# Side-chain preferences of a nanobody designed against Mis18-alpha

The starting design is a 126-residue nanobody (VHH) that sits against strands and neighbouring loops of the Mis18 domain of Mis18-alpha from Otolemur garnettii. All structures and outcomes are computed rather than measured, with each change in binding reflecting how a structure prediction rates the interface.

Target sequence: PLVFLCSGCRRPLGDSLSWVTNQEDTNCILLRSVSCNVSVDKEQKLSKREKENGCILETLYCAGCSLNLGYVYRCTPRDLDSKRDLFCLSVEAIESYIL

Starting design: EVQLVESGGGVVQPGGSLRLSCAASGFTISDDTMYWYRQAAGIERELIASIYTSGGTYYVDSVKGRFTISRDNSENTMYLQMNSLRAEDTGLYYCAKLDYDARGGRVRAAGMKVVWGQGTLVTVSS

Folding the sequences together gives this model.
């Protein structure tokens, strides 16, 4: 399995056991769960992407170094319900490593 | 060459059952986490089930209790047993694995990709 580390401080953020898919158009990976090293900013924001119209997001930060990691989908329209509560981690914010 | 070939799709009435197969070649199926996805018309593929190397499993809520993922290592084949089928289960079903190049234990994001089968169509209609 793969482990995903914060690129800023190398704290473990999650692993491939919770991996769902890659989202190429946003250059991120989608995970079902993340570690306690991922903090969620509860200020909700509307997605600015046209294909995600109606999605409400919360921003993810590394608990150790405050690096922006991406976002989590909190509210989704029906055609995007498969994304609800998935964590979108930016590929640029993570380093992947085989255990 | 890594290849995945799905089979077992067809037309079935609501409440019916189907078993899908995913024959693997070019790797040993028990060495990797394996996945089932489905895709309804006009919608992105969605993950529905996983089987880990440990034998542990994961299911999305919409199929939990109705679908069972399993594998037969002697035949190098993964299965999806689908019971109590509903109209919303109609779609193309794909098996998949994550493939990556691990140099020195590190995996570059550009080297991570999903290997897909061709898909097998399941139609649930009366």

Residues are numbered sequentially along each chain, not by an antibody scheme. The binder's CDR3 pairs with a target strand through backbone hydrogen bonds, from Gly105 to target Ile98 and from Val107 to target Ser96. Its Tyr100, Ala102 and Val107 side chains gather around target Ile98, while binder Tyr35, Leu98 and Val114 rest against target Trp19. CDR2 meets target Leu17 and Arg32, and the framework reaches target Val20 and Lys83. Each variant is compared with the working design, the best so far, which is initially this starting sequence.

## The CDR3 face

Met112Phe, in CDR3, ranks lower than the working design. The methionine only grazes target Leu2, Asn22 and Ser96, whereas the phenylalanine packs against Leu2, Trp19 and Asn22. Contacts also appear in CDR1 and the framework, but binder Ala102 loses its contact with target Ile98. The rigid ring may fit only by shifting the rest of the loop.

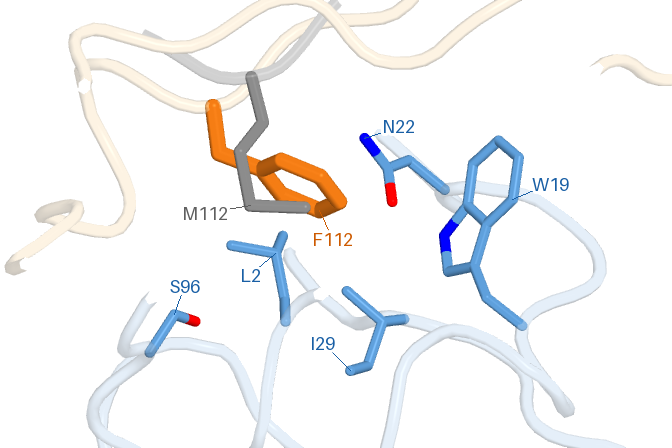
Met112Phe near target Leu2, Trp19 and Asn22, with the old side chain in gray, the new one in orange and target residues in blue. Each close-up shows one of several predicted models, with close polar atoms joined by dashes; some don't hold up in repeat predictions, and the text doesn't count them.

Arg106Tyr, also in CDR3, is predicted to be neutral and is not kept. The arginine forms a salt bridge with target Glu95, while the tyrosine lies against target Gly8, Cys9 and Arg10 in a different pose. The similar ranking therefore does not show that tyrosine can replace arginine at the original site.

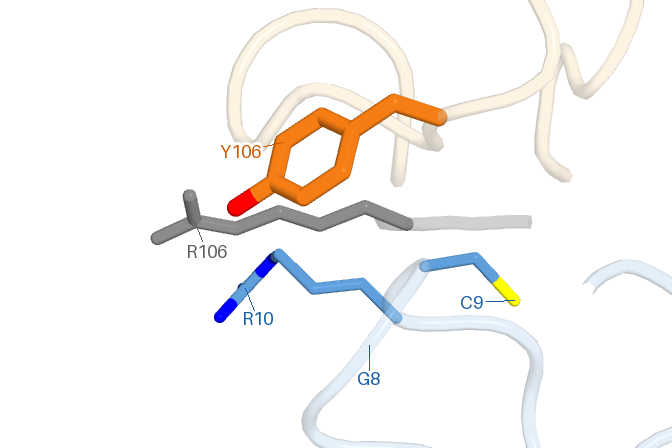
Arg106Tyr with target Gly8, Cys9 and Arg10, the old binder overlaid on the new pose.

Leu98Trp ranks far lower. This CDR3 leucine packs against target Trp19, and with tryptophan the binder cannot be placed reliably. A plausible explanation is that the space beside the target's indole ring is too small for a second one.

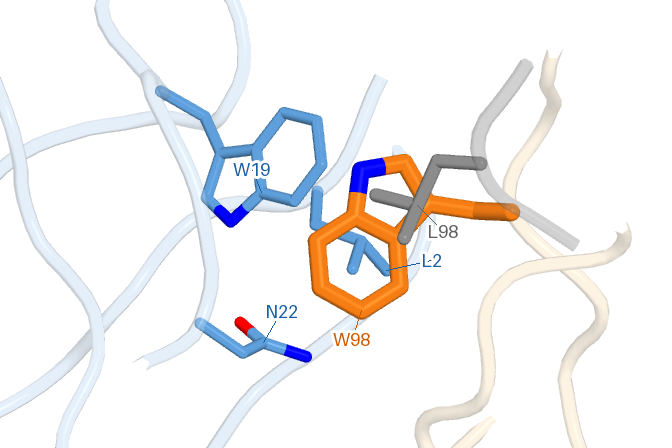
Leu98Trp with target Leu2, Trp19 and Asn22.

The CDR3 mutation Ala102Met is predicted to be strongly deleterious. Alanine sets its methyl group against target Ile98, but the methionine variant has no dependable pose. Both side chains are nonpolar, which suggests that the added length is the difficulty.

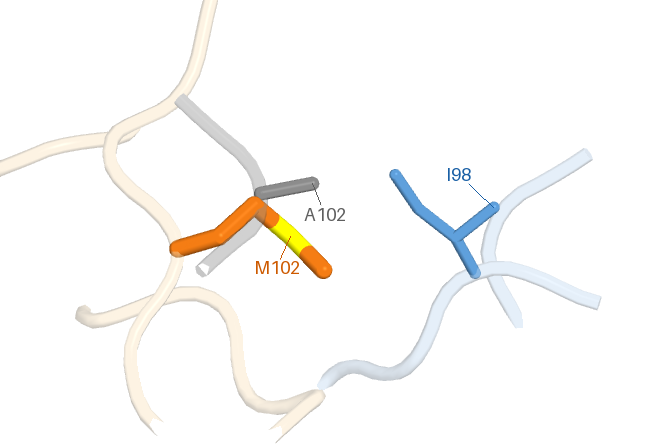
Ala102Met with target Ile98.

## Around target Trp19 and Arg32

With Tyr35Ile, in CDR1, the ranking is about the same, and the tyrosine stays. Its ring lies against target Trp19, which isoleucine scarcely reaches. New contacts elsewhere may offset the loss: binder Glu44 and Tyr58 hydrogen-bond to target Asp79 and Arg32, respectively, and binder Ala109 meets target Ile94.

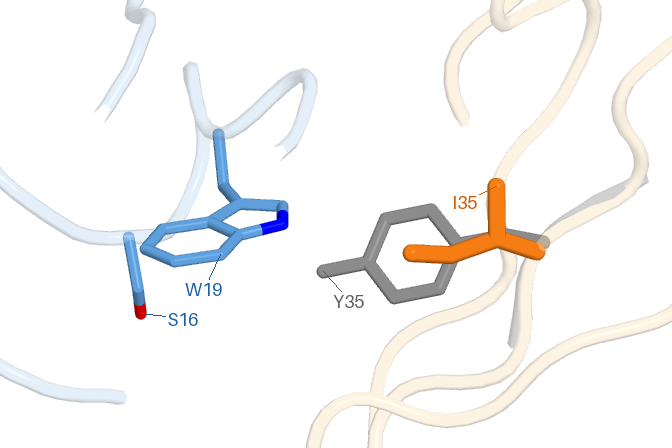
Tyr35Ile with target Ser16 and Trp19.

Ala110Ser is likewise predicted to be neutral and is not carried forward. Neither residue at this CDR3 position makes a lasting contact with the target, so the added hydroxyl has no evident partner there. Nearby, binder Met112 gains packing with target Phe4 and a backbone hydrogen bond to target Asn22, without apparent benefit.

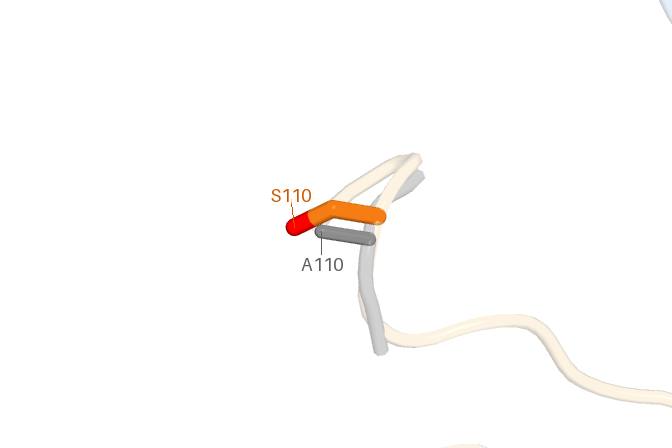
Ala110Ser, with no target residue close enough to be drawn.

Leu98Tyr ranks far below the working design. Leucine's fit against target Trp19 gives way to an uncertain placement of the whole binder. Together with the tryptophan result, this suggests that the position suits a compact aliphatic side chain better than a large aromatic one.

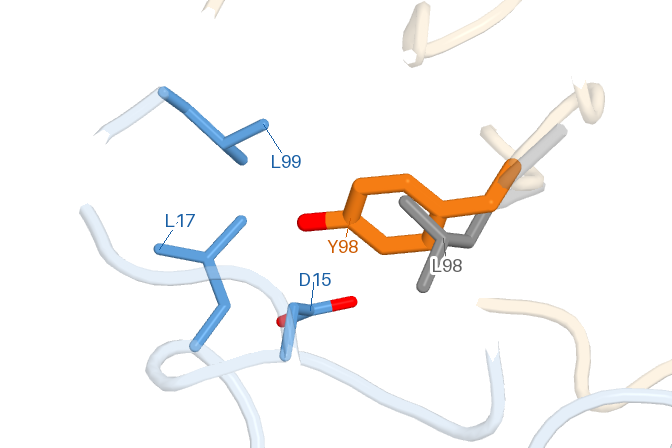
Leu98Tyr with target Asp15, Leu17 and Leu99, the old binder overlaid on the new pose.

In CDR2, Tyr58Gln is predicted to be highly deleterious. The tyrosine packs against target Arg32, and no trustworthy complex emerges with glutamine. An aromatic ring offers arginine a broad, flat surface, which a flexible polar side chain probably cannot replace.

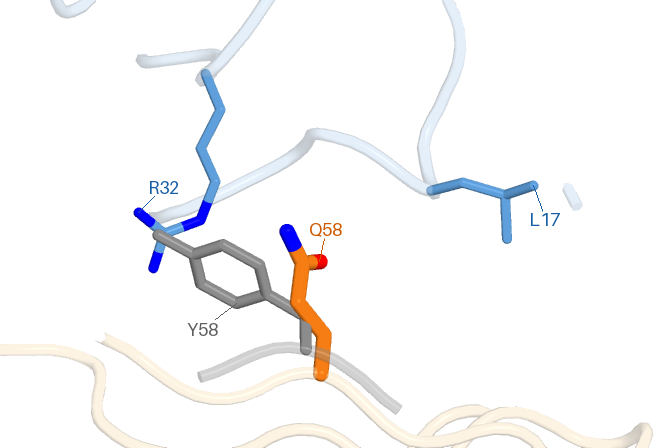
Tyr58Gln with target Leu17 and Arg32.

Met112Leu ranks higher and becomes part of the working design. In place of methionine's glancing contacts, leucine packs against target Leu2 and Trp19. Binder Tyr37 gains a hydrogen bond to Trp19 and binder Ala109 reaches target Ile94, although binder Val114 loses its packing against Trp19. Since phenylalanine also reaches Leu2 and Trp19 yet ranks lower, the advantage may lie in covering this nonpolar surface with less bulk.

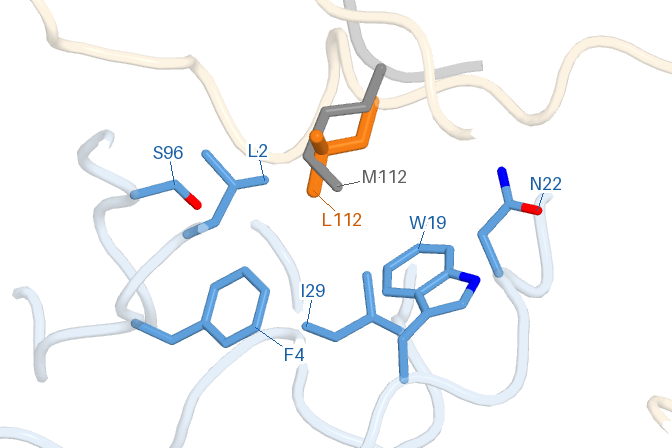
Met112Leu with target Leu2, Phe4, Trp19 and Asn22.

Tyr58Ile ranks lower than the updated working design. Isoleucine only brushes target Arg32, which the tyrosine ring covers, and binder Tyr52 loses its hydrogen bond to the same arginine. As both polar and aliphatic replacements fall short, the ring itself seems to matter, perhaps by holding Arg32 in position.

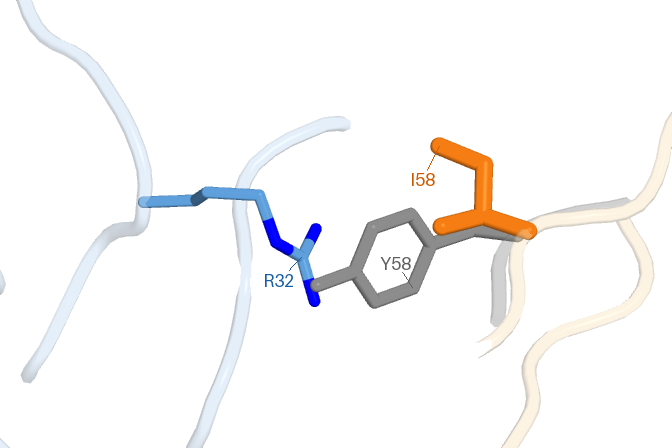
Tyr58Ile with target Arg32.

## CDR3 along the target strands

Arg106Leu is predicted to be strongly deleterious. In the working design the arginine lies against target Tyr97, whereas the leucine variant has no reliable pose. Neither leucine nor tyrosine clearly preserves the original arrangement, so arginine's reach and positive charge near target Glu95 may help to locate the loop.

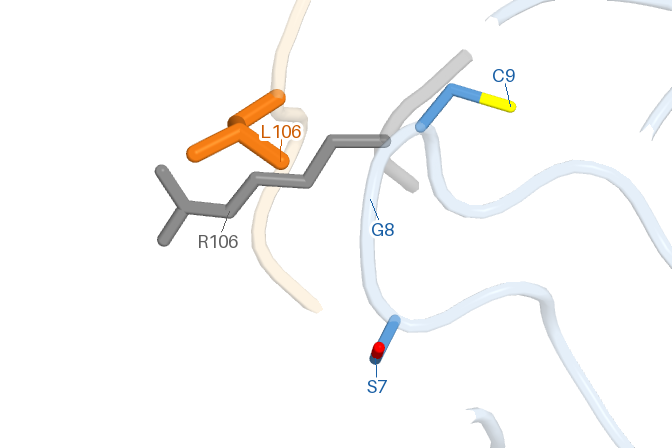
Arg106Leu with target Ser7, Gly8 and Cys9, the old binder overlaid on the new pose.

Ala109Ile leaves the ranking essentially unchanged and is not adopted. Alanine contacts target Val91 and Ile94, and isoleucine extends this packing to Phe4 and Ser96. Elsewhere, binder Glu44 meets target Lys51, while binder Leu112 parts from target Leu2. Wider coverage of this largely hydrophobic patch is evidently not sufficient by itself.

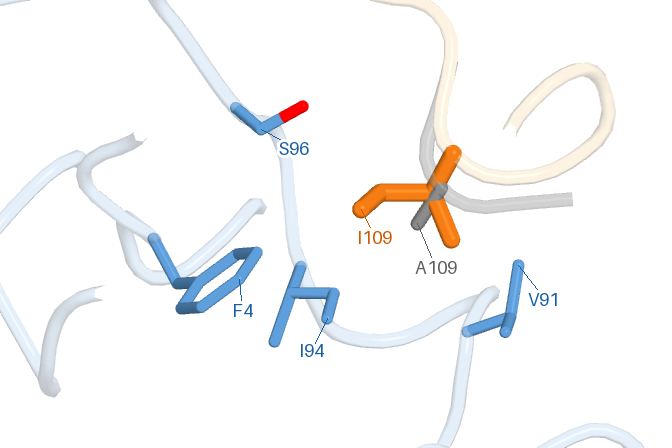
Ala109Ile with target Phe4, Val91, Ile94 and Ser96.

The predicted effect of Val114Thr is neutral, so the working design is unchanged. Valine makes only marginal contact with target Trp19 and Asn22, while threonine hydrogen-bonds to Asn22 through both backbone and side chain. The framework gains some packing, but binder Tyr37 loses its hydrogen bond to Trp19, and binder Glu44 approaches the like-charged target Glu52. These gains and losses may cancel.

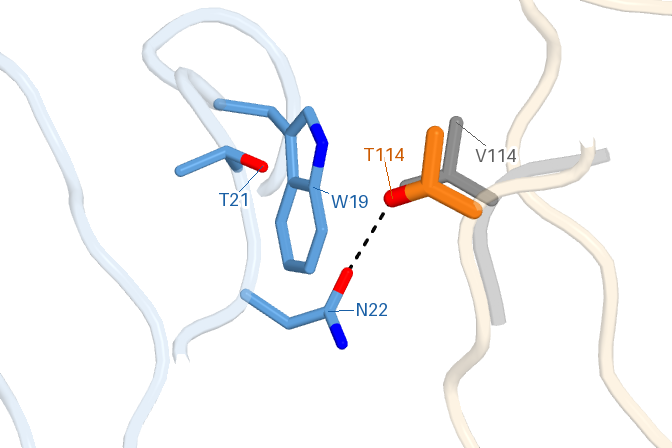
Val114Thr with target Trp19, Thr21 and Asn22.

Ala109Leu is predicted to be beneficial and joins Met112Leu in the working design. Leucine adds target Phe4 and Ser96 to alanine's contacts with Val91 and Ile94, and binder Leu112 again loses target Leu2. Isoleucine reaches the same residues, so the contacts do not explain the difference. Leucine branches farther from the backbone, which may let it fill the patch with less strain.

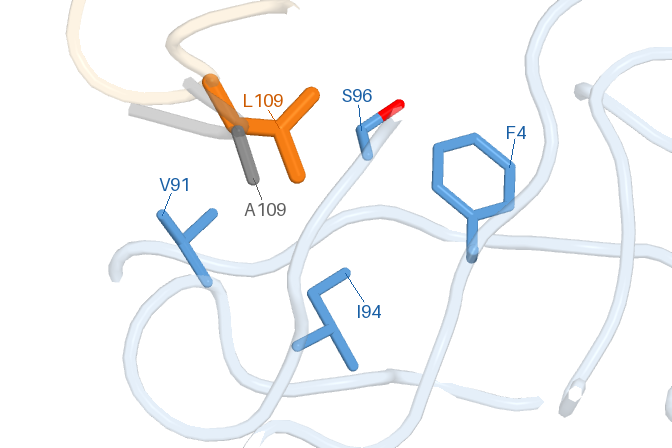
Ala109Leu with target Phe4, Val91, Ile94 and Ser96.

Val114Ile ranks higher and is retained. Isoleucine packs against target Trp19 and Asn22, which valine only skims, and binder Glu44 gains a salt bridge with target Lys51. Because valine-sized threonine is neutral here, the gain plausibly comes from the extra nonpolar reach.

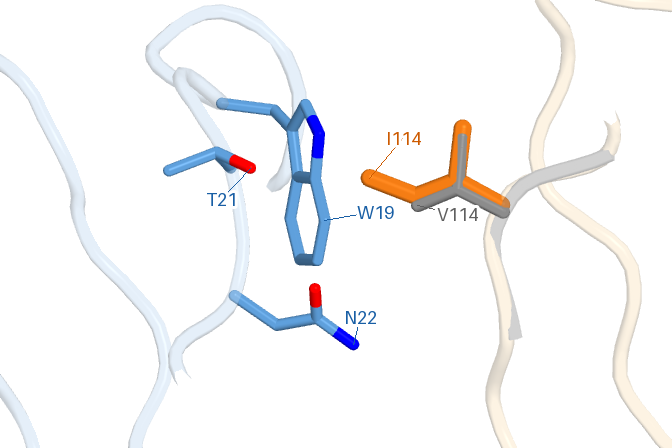
Val114Ile with target Trp19, Thr21 and Asn22.

## The interface as a whole

The best design carries Met112Leu, Ala109Leu and Val114Ile. It ranks far higher than the starting design, and its interface is predicted with confidence.

Final design: EVQLVESGGGVVQPGGSLRLSCAASGFTISDDTMYWYRQAAGIERELIASIYTSGGTYYVDSVKGRFTISRDNSENTMYLQMNSLRAEDTGLYYCAKLDYDARGGRVRLAGLKIVWGQGTLVTVSS

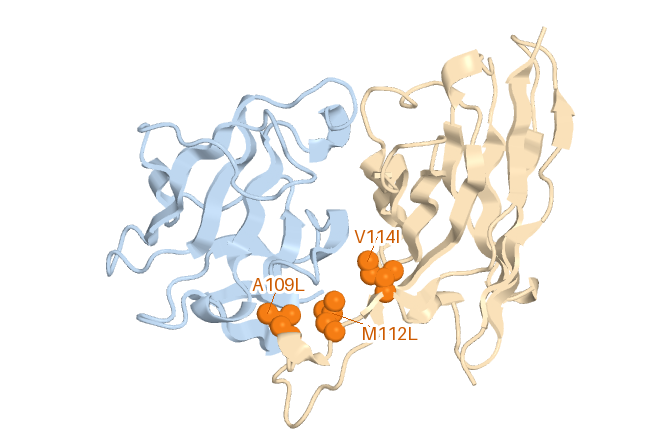
The whole final complex, with the target in pale blue, the binder in pale orange and the side chains changed by Ala109Leu, Met112Leu and Val114Ile as orange spheres.

The predictions favor medium-sized aliphatic side chains on this target's hydrophobic surfaces: binder Leu109 against target Phe4, Val91 and Ile94, and binder Leu98, Leu112 and Ile114 around target Trp19. Beside the backbone pairing with target Ser96 and Ile98, they favor a small residue at binder position 102 and an arginine at 106, which meets target Glu95 and Tyr97. Target Arg32 is best served by the aromatic ring of binder Tyr58, with a hydrogen bond from Tyr52. Binder positions 35 and 110 each tolerate the one substitution tried.

The changes to avoid in the binder are large aromatics at 98 and 112, a long side chain at 102, and loss of the ring at 58 or the arginine at 106. Added contacts alone do not reliably improve predicted binding, which appears to depend on side chains whose size and shape fill the available space while preserving the pose.